# Nanobody substitutions against a Corallincola STAS/SEC14 domain protein

The target is a STAS/SEC14 domain-containing protein from *Corallincola*, and the binder is a 112-residue nanobody.

Target sequence: MEPHGYVELSWHDQLLTVIANESFNCEGIEQGVAQSVTAIEHRACDEFVRLEVLGEQVMTTRQGIELITAHYRWCLQHGAKAIAVVSPNANMFGHLFESLSVEPRFGIFKNQQQALVWLEQHLSTPSA

Starting nanobody: EVQLVESGGGLVQAGGSLRLSCVASGITINSNLAAWYRQPPGNERDWVATIFRRAPFYADSVKGRFTVSRDNAKNTLYLQMNSLEPEDTATYYCWDLRNEIWGQGTLVTVSS

Co-folded model of the target and the binder:
Amino acid sequence: MEPHGYVELSWHDQLLTVIANESFNCEGIEQGVAQSVTAIEHRACDEFVRLEVLGEQVMTTRQGIELITAHYRWCLQHGAKAIAVVSPNANMFGHLFESLSVEPRFGIFKNQQQALVWLEQHLSTPSA
Amino acid sequence: EVQLVESGGGLVQAGGSLRLSCVASGITINSNLAAWYRQPPGNERDWVATIFRRAPFYADSVKGRFTVSRDNAKNTLYLQMNSLEPEDTATYYCWDLRNEIWGQGTLVTVSS
């Protein structure tokens, strides 16, 4: 099946920003995860934070949520100090990502400025 | 004493441009996260733009018209405002996360 949905990834210092403004099928999610793995493996920094900026129309399947959840856990094992998801539909994504609710390095926000403040605080926390 | 001082406000016609500056004095501004907010007359203070390390972020109402930037050598945060509209009329404040301080504000008035 043809991938549907596209992400824009960018690095600025220790911030990986991922922007999505459309719906995704599972193939689209798999493509986005592959792009993300490549971007993380080729990064110039040791530790980073991840910002997901999801437009109002963004949605995916239950299988897509499972793939993204696994990828977020992979990120946290591969240098991510925190991951923030920003969406106008933050309550919906809170339910969809409920398995991550116990992870203190994962947060869901309606307010992008709050997410940025939260991410910077995690970057400023010393590594043990 | 840490102090943030905004400047560059004034009266401008709709469609015009202004460049705001926020200079830190007393200590180095936190270069990791700094922001612009604005307070329209009689309203709450609204977020405008943030620079997170080197990444700019904008409220929807200003995307494509405003640009936030920073000059670390001058310890200064900037807000370039283009295509100004009467709805942009507000007192503009800069804010620094590390020191959790606000500036005194600079008034921007956009006439139609």

The target site combines a helical face, from Q112 to S124, with strand residues H12, L15, T17, V49 and L51 and loop residues D13 and Q14. Numbering is sequential along each chain and follows no antibody scheme.

All structures and binding changes described here are computational predictions, not observations. Each design makes one nanobody substitution in the reference, the best sequence up to that point.

## Design 1: F57H

Evaluation of F57H predicts that it hurts binding. In CDR2, F57 lies against target L15, L51 and L116. Histidine retains L116 and hydrogen-bonds to target Q112, but leaves the other leucines. The new bond apparently cannot repay the lost hydrophobic contact.

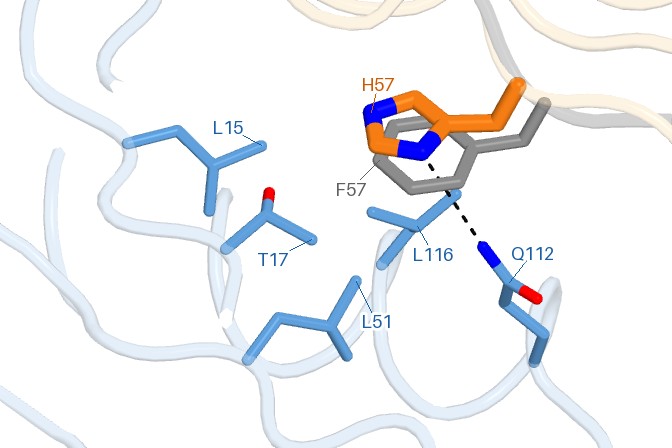
F57H near target L15, L51, Q112 and L116, with the old side chain gray, the new one orange and target residues blue. Each close-up shows one of several predicted models, with close polar atoms joined by dashes; the description keeps to bonds found in a majority of the models.

## Design 2: R54S

R54S versus the reference: stronger predicted binding. R54, in CDR2, has no persistent contact with the target. Serine hydrogen-bonds to target D13 through both its backbone and its side chain, suggesting that a short polar residue fits this loop better. R54S is carried forward.

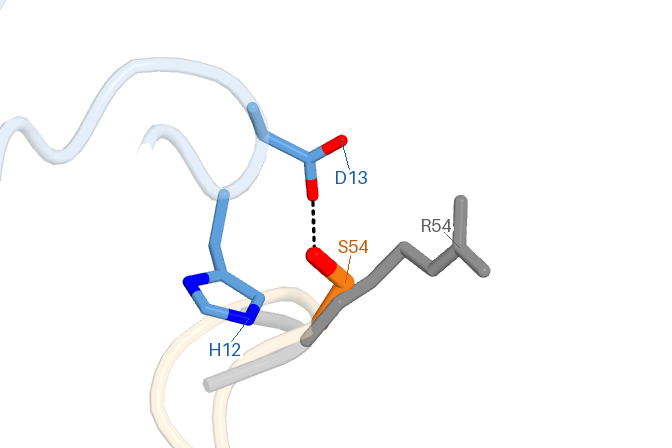
R54S beside target H12 and D13.

## Design 3: F52W

With F52W, modelled binding weakens. F52 of CDR2 nestles among target L15, V49, L116, L119, E120 and L123. Tryptophan adds a hydrogen bond to the L116 backbone but loses L119, so the larger ring may fit this mostly nonpolar pocket less well.

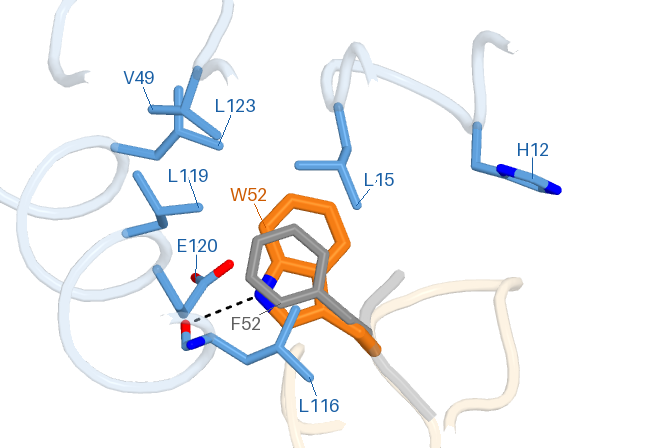
F52W among target L15, V49, L116, L119, E120 and L123.

## Design 4: L97K

For the L97K variant, predicted affinity improves. Like leucine, lysine at this CDR3 position rests on target V117 and E120, but it also forms a salt bridge with E120, plausibly the source of the gain. Nanobody R53 gives up its own bridge to E120, while nanobody N32 reaches target S124 and P126, and nanobody R98 reaches T125. L97K joins the reference.

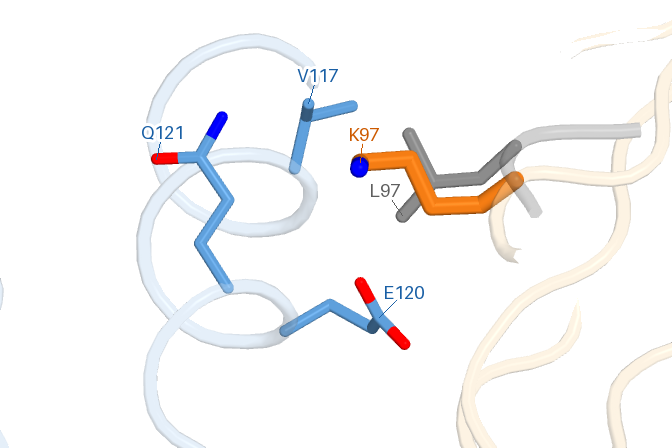
L97K near target V117, E120 and Q121.

## Design 5: T50N

Variant T50N shows a large loss in computed affinity. T50, in CDR2, hydrogen-bonds to target Q113 and touches L116. Asparagine preserves only the hydrogen bond, and nanobody L33 also loses L116. Threonine's methyl group probably helps complete the nonpolar surface around that leucine.

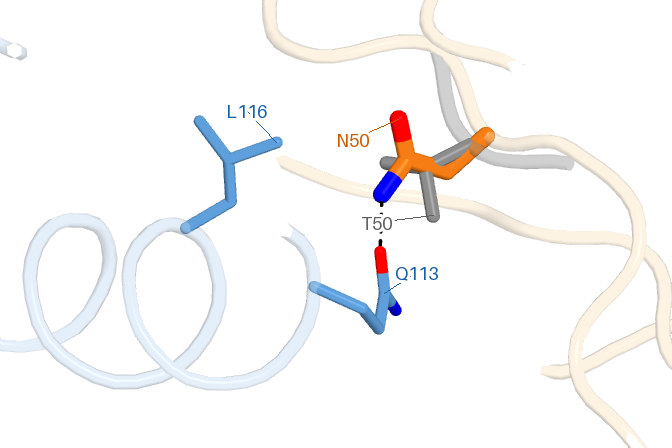
T50N beside target Q113 and L116.

## Design 6: F57L

Evaluation of F57L predicts that it neither helps nor hurts binding. Leucine keeps target L15 and L116 but misses L51, and several contacts shift elsewhere. A sizeable aliphatic group seems able to stand in for the ring. The reference retains F57.

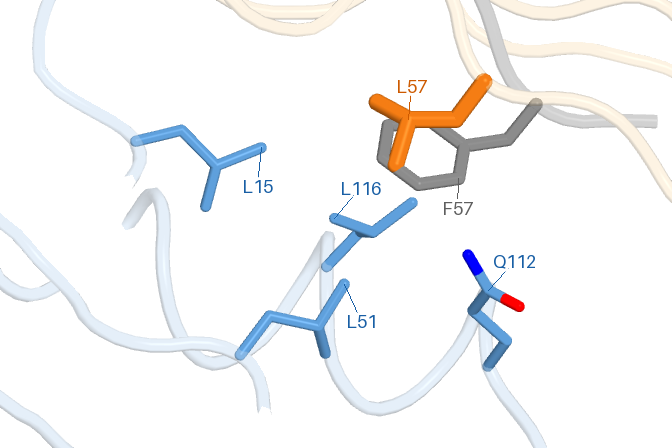
F57L near target L15, L51, Q112 and L116.

## Design 7: F57A

F57A versus the reference: much weaker predicted binding. Alanine only grazes target Q112 and L116 and reaches neither L15 nor L51. Given the leucine result, this position appears to need bulk as well as nonpolar character.

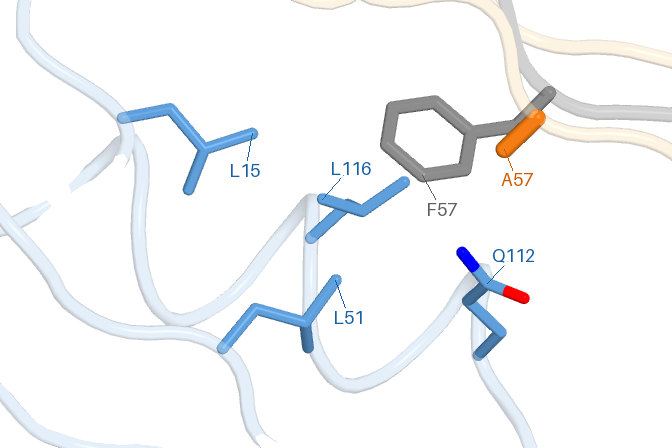
F57A with target L15, L51, Q112 and L116.

## Design 8: K97E

With K97E, modelled binding weakens. The salt bridge to target E120 gives way to a pair of nearby negative charges, and the contact with V117 disappears. Nanobody R53 recovers its bridge to E120, but this seems insufficient to offset the likely repulsion.

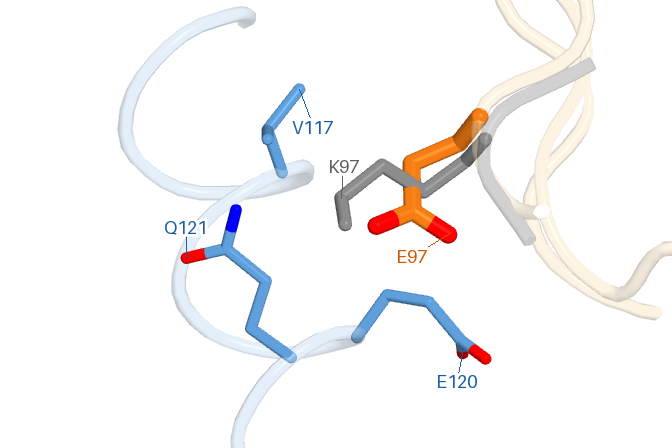
K97E near target V117, E120 and Q121.

## Design 9: N32F

For the N32F variant, predicted affinity declines. N32, in CDR1, hydrogen-bonds to target E120 and the S124 backbone and touches P126. Phenylalanine merely leans on E120. Its ring cannot supply those hydrogen bonds, which may explain the decline.

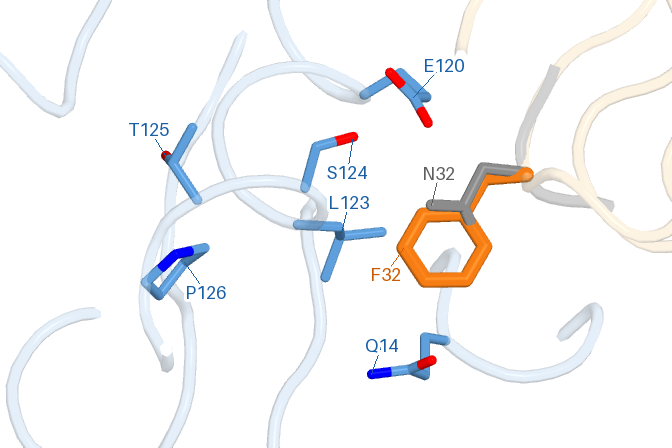
N32F near target E120, S124 and P126.

## Design 10: R98I

Variant R98I shows a loss in computed affinity. R98 of CDR3 rests against target T125, whereas isoleucine only brushes E120. Nanobody N32 also lets go of target S124 and P126. The long arginine may help engage the segment beyond the helix.

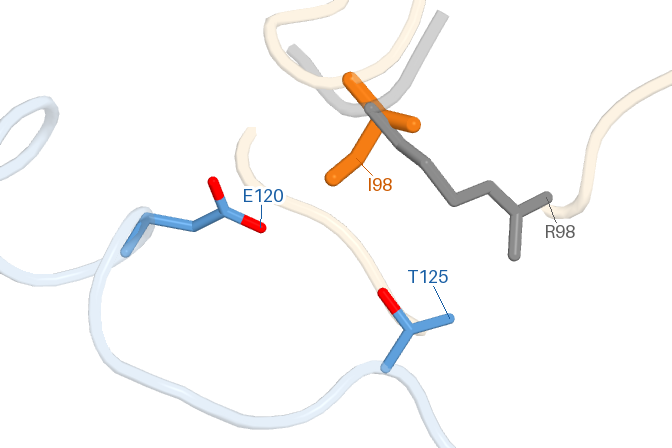
R98I with target E120 and T125.

## Design 11: N30E

Evaluation of N30E predicts little effect on binding. N30, in CDR1, hydrogen-bonds to target E120, while glutamate makes no lasting contact, perhaps keeping its charge out of the way. Nanobody N32 again loses target S124 and P126, so those contacts cannot alone account for the preceding declines. N30 is retained.

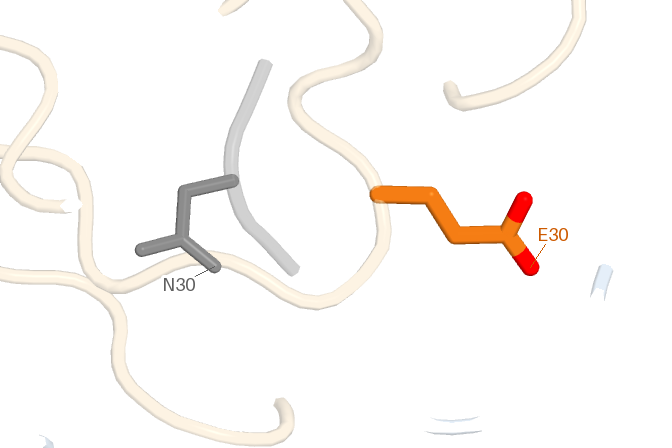
N30E, with the old binder laid onto the new pose and no target residue close enough to draw.

## Design 12: L33G

L33G versus the reference: far weaker predicted binding. L33, in CDR1, covers target L116, V117 and E120 on the helix. With glycine, the complex cannot be modelled reliably, so its contacts are unknown. Removing the side chain probably leaves a gap and may loosen the loop.

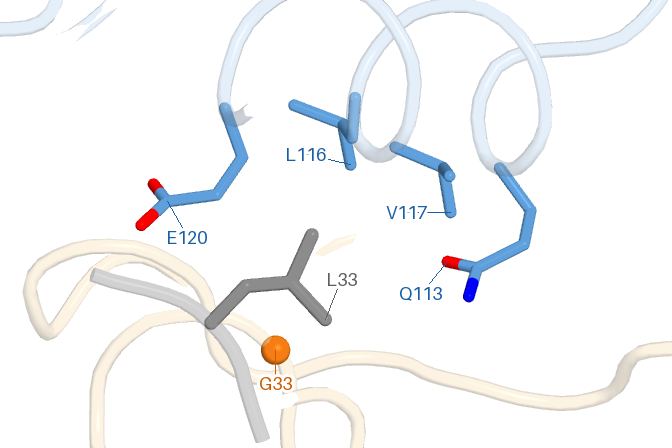
L33G near target Q113, L116, V117 and E120.

## Design 13: F57P

With F57P, modelled binding weakens sharply, and no dependable binding arrangement emerges. Proline is presumably too short to replace phenylalanine against target L15, L51 and L116, and it may also distort the nanobody backbone.

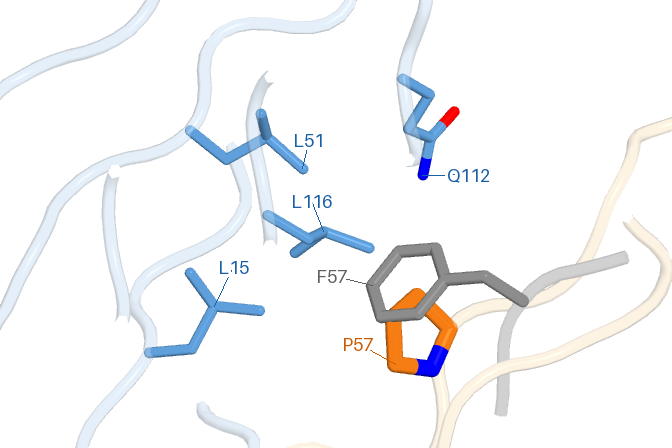
F57P near target L15, L51 and L116.

## Design 14: A34L

For the A34L variant, predicted affinity improves. Neither alanine nor leucine at this CDR1 position touches the target consistently, so the contacts do not explain the gain. An effect on the nanobody's internal packing is possible. A34L is carried forward.

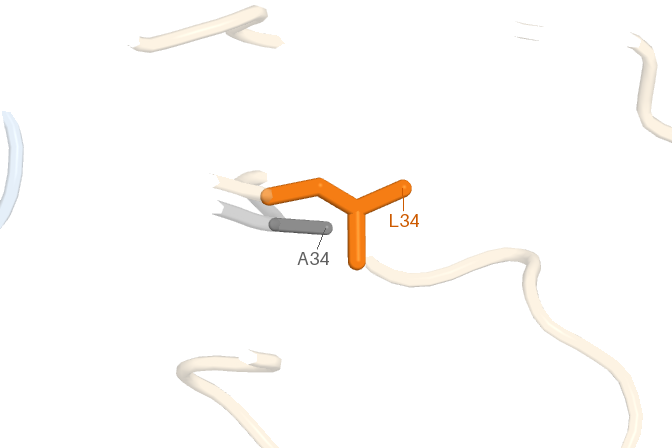
A34L, with no target residue close enough to draw.

## Design 15: R53Y

Variant R53Y shows a gain in computed affinity. In the reference, R53 of CDR2 touches target D13 and P126 and hydrogen-bonds to Q14. Tyrosine instead lies across target H12, D13, Q14, L15 and L123. Its broad ring probably covers the junction of loop, strand and helix better, although nanobody N32 loses its bond to the target S124 backbone. R53Y enters the reference.

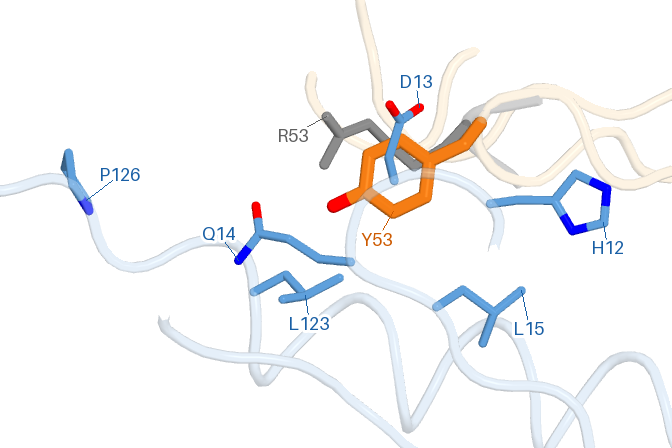
R53Y among target H12, D13, Q14, L15, L123 and P126.

## Design 16: F57E

Evaluation of F57E predicts that it severely hurts binding. F57 now contacts target Q112 as well as L15, L51 and L116, whereas the glutamate variant cannot be placed on the target with confidence. Burying a charge among leucines would be costly, consistent with the other substitutions here.

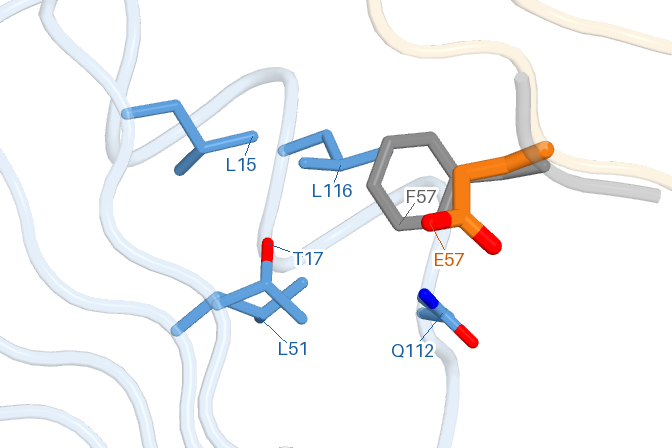
F57E with target L15, L51, Q112 and L116.

## Design 17: N32R

N32R versus the reference: equivalent predicted binding. Arginine replaces asparagine's hydrogen bond to target E120 with a salt bridge, touches L123 and bonds to the S124 backbone. These additions bring no clear benefit, perhaps because nanobody K97 already pairs with E120. Together with N32F, this suggests that a hydrogen-bond donor suffices. N32 is retained.

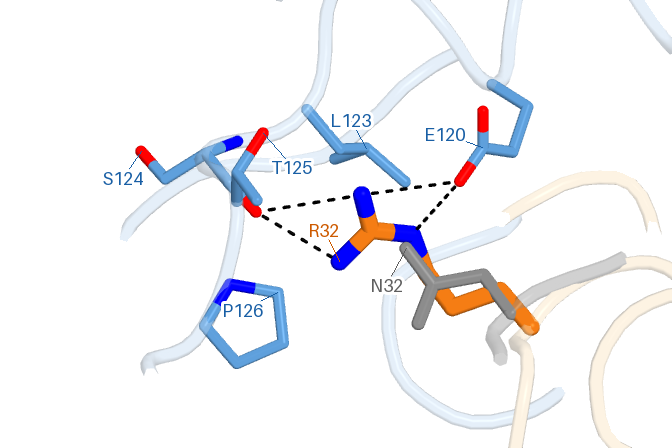
N32R near target E120, L123 and S124.

## Final design: A34L/R53Y/R54S/L97K

The best design overall is the one from design 15. Its predicted binding is far stronger than that of the starting nanobody, and its interface is modelled with confidence.

Final nanobody: EVQLVESGGGLVQAGGSLRLSCVASGITINSNLLAWYRQPPGNERDWVATIFYSAPFYADSVKGRFTVSRDNAKNTLYLQMNSLEPEDTATYYCWDKRNEIWGQGTLVTVSS

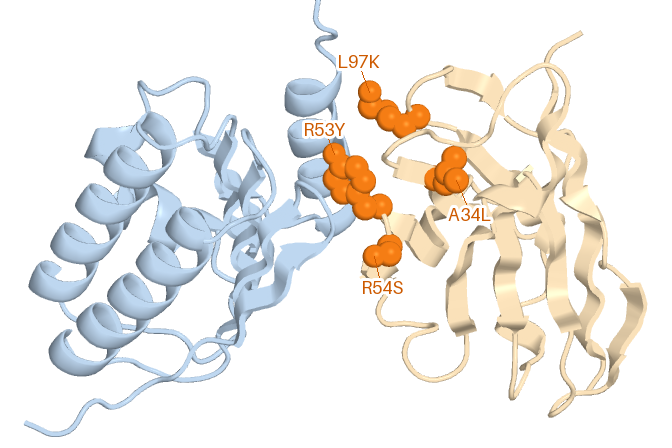
The final complex, with the target pale blue, the binder pale orange and side chains that differ from the start as orange spheres.

## What this target wants from a binder

The predictions favor close nonpolar coverage of the patch around target L15 and L116. Nanobody L33, T50, F52 and F57 all meet L116. They point to leucine at 33, threonine at 50, phenylalanine at 52 and a bulky hydrophobe, phenylalanine or leucine, at 57. Nanobody Y37, W47 and T50 hydrogen-bond to target Q113, and nanobody W95 rests on V117, although Y37, W47 and W95 were not varied.

Around target E120, the models favor lysine at nanobody position 97 and a hydrogen-bond donor at 32. Near the target's D13 loop, they favor tyrosine at 53 and serine at 54, though the serine's bonds to D13 do not persist in the final model. Leucine at 34 is preferred for reasons the contacts leave open.

The predictions argue against small, polar or charged residues or proline at nanobody position 57, glycine at 33, asparagine at 50, tryptophan at 52, phenylalanine at 32, isoleucine in place of R98, and a negative charge at 97. In these models, an added hydrogen bond does not make up for lost hydrophobic fit.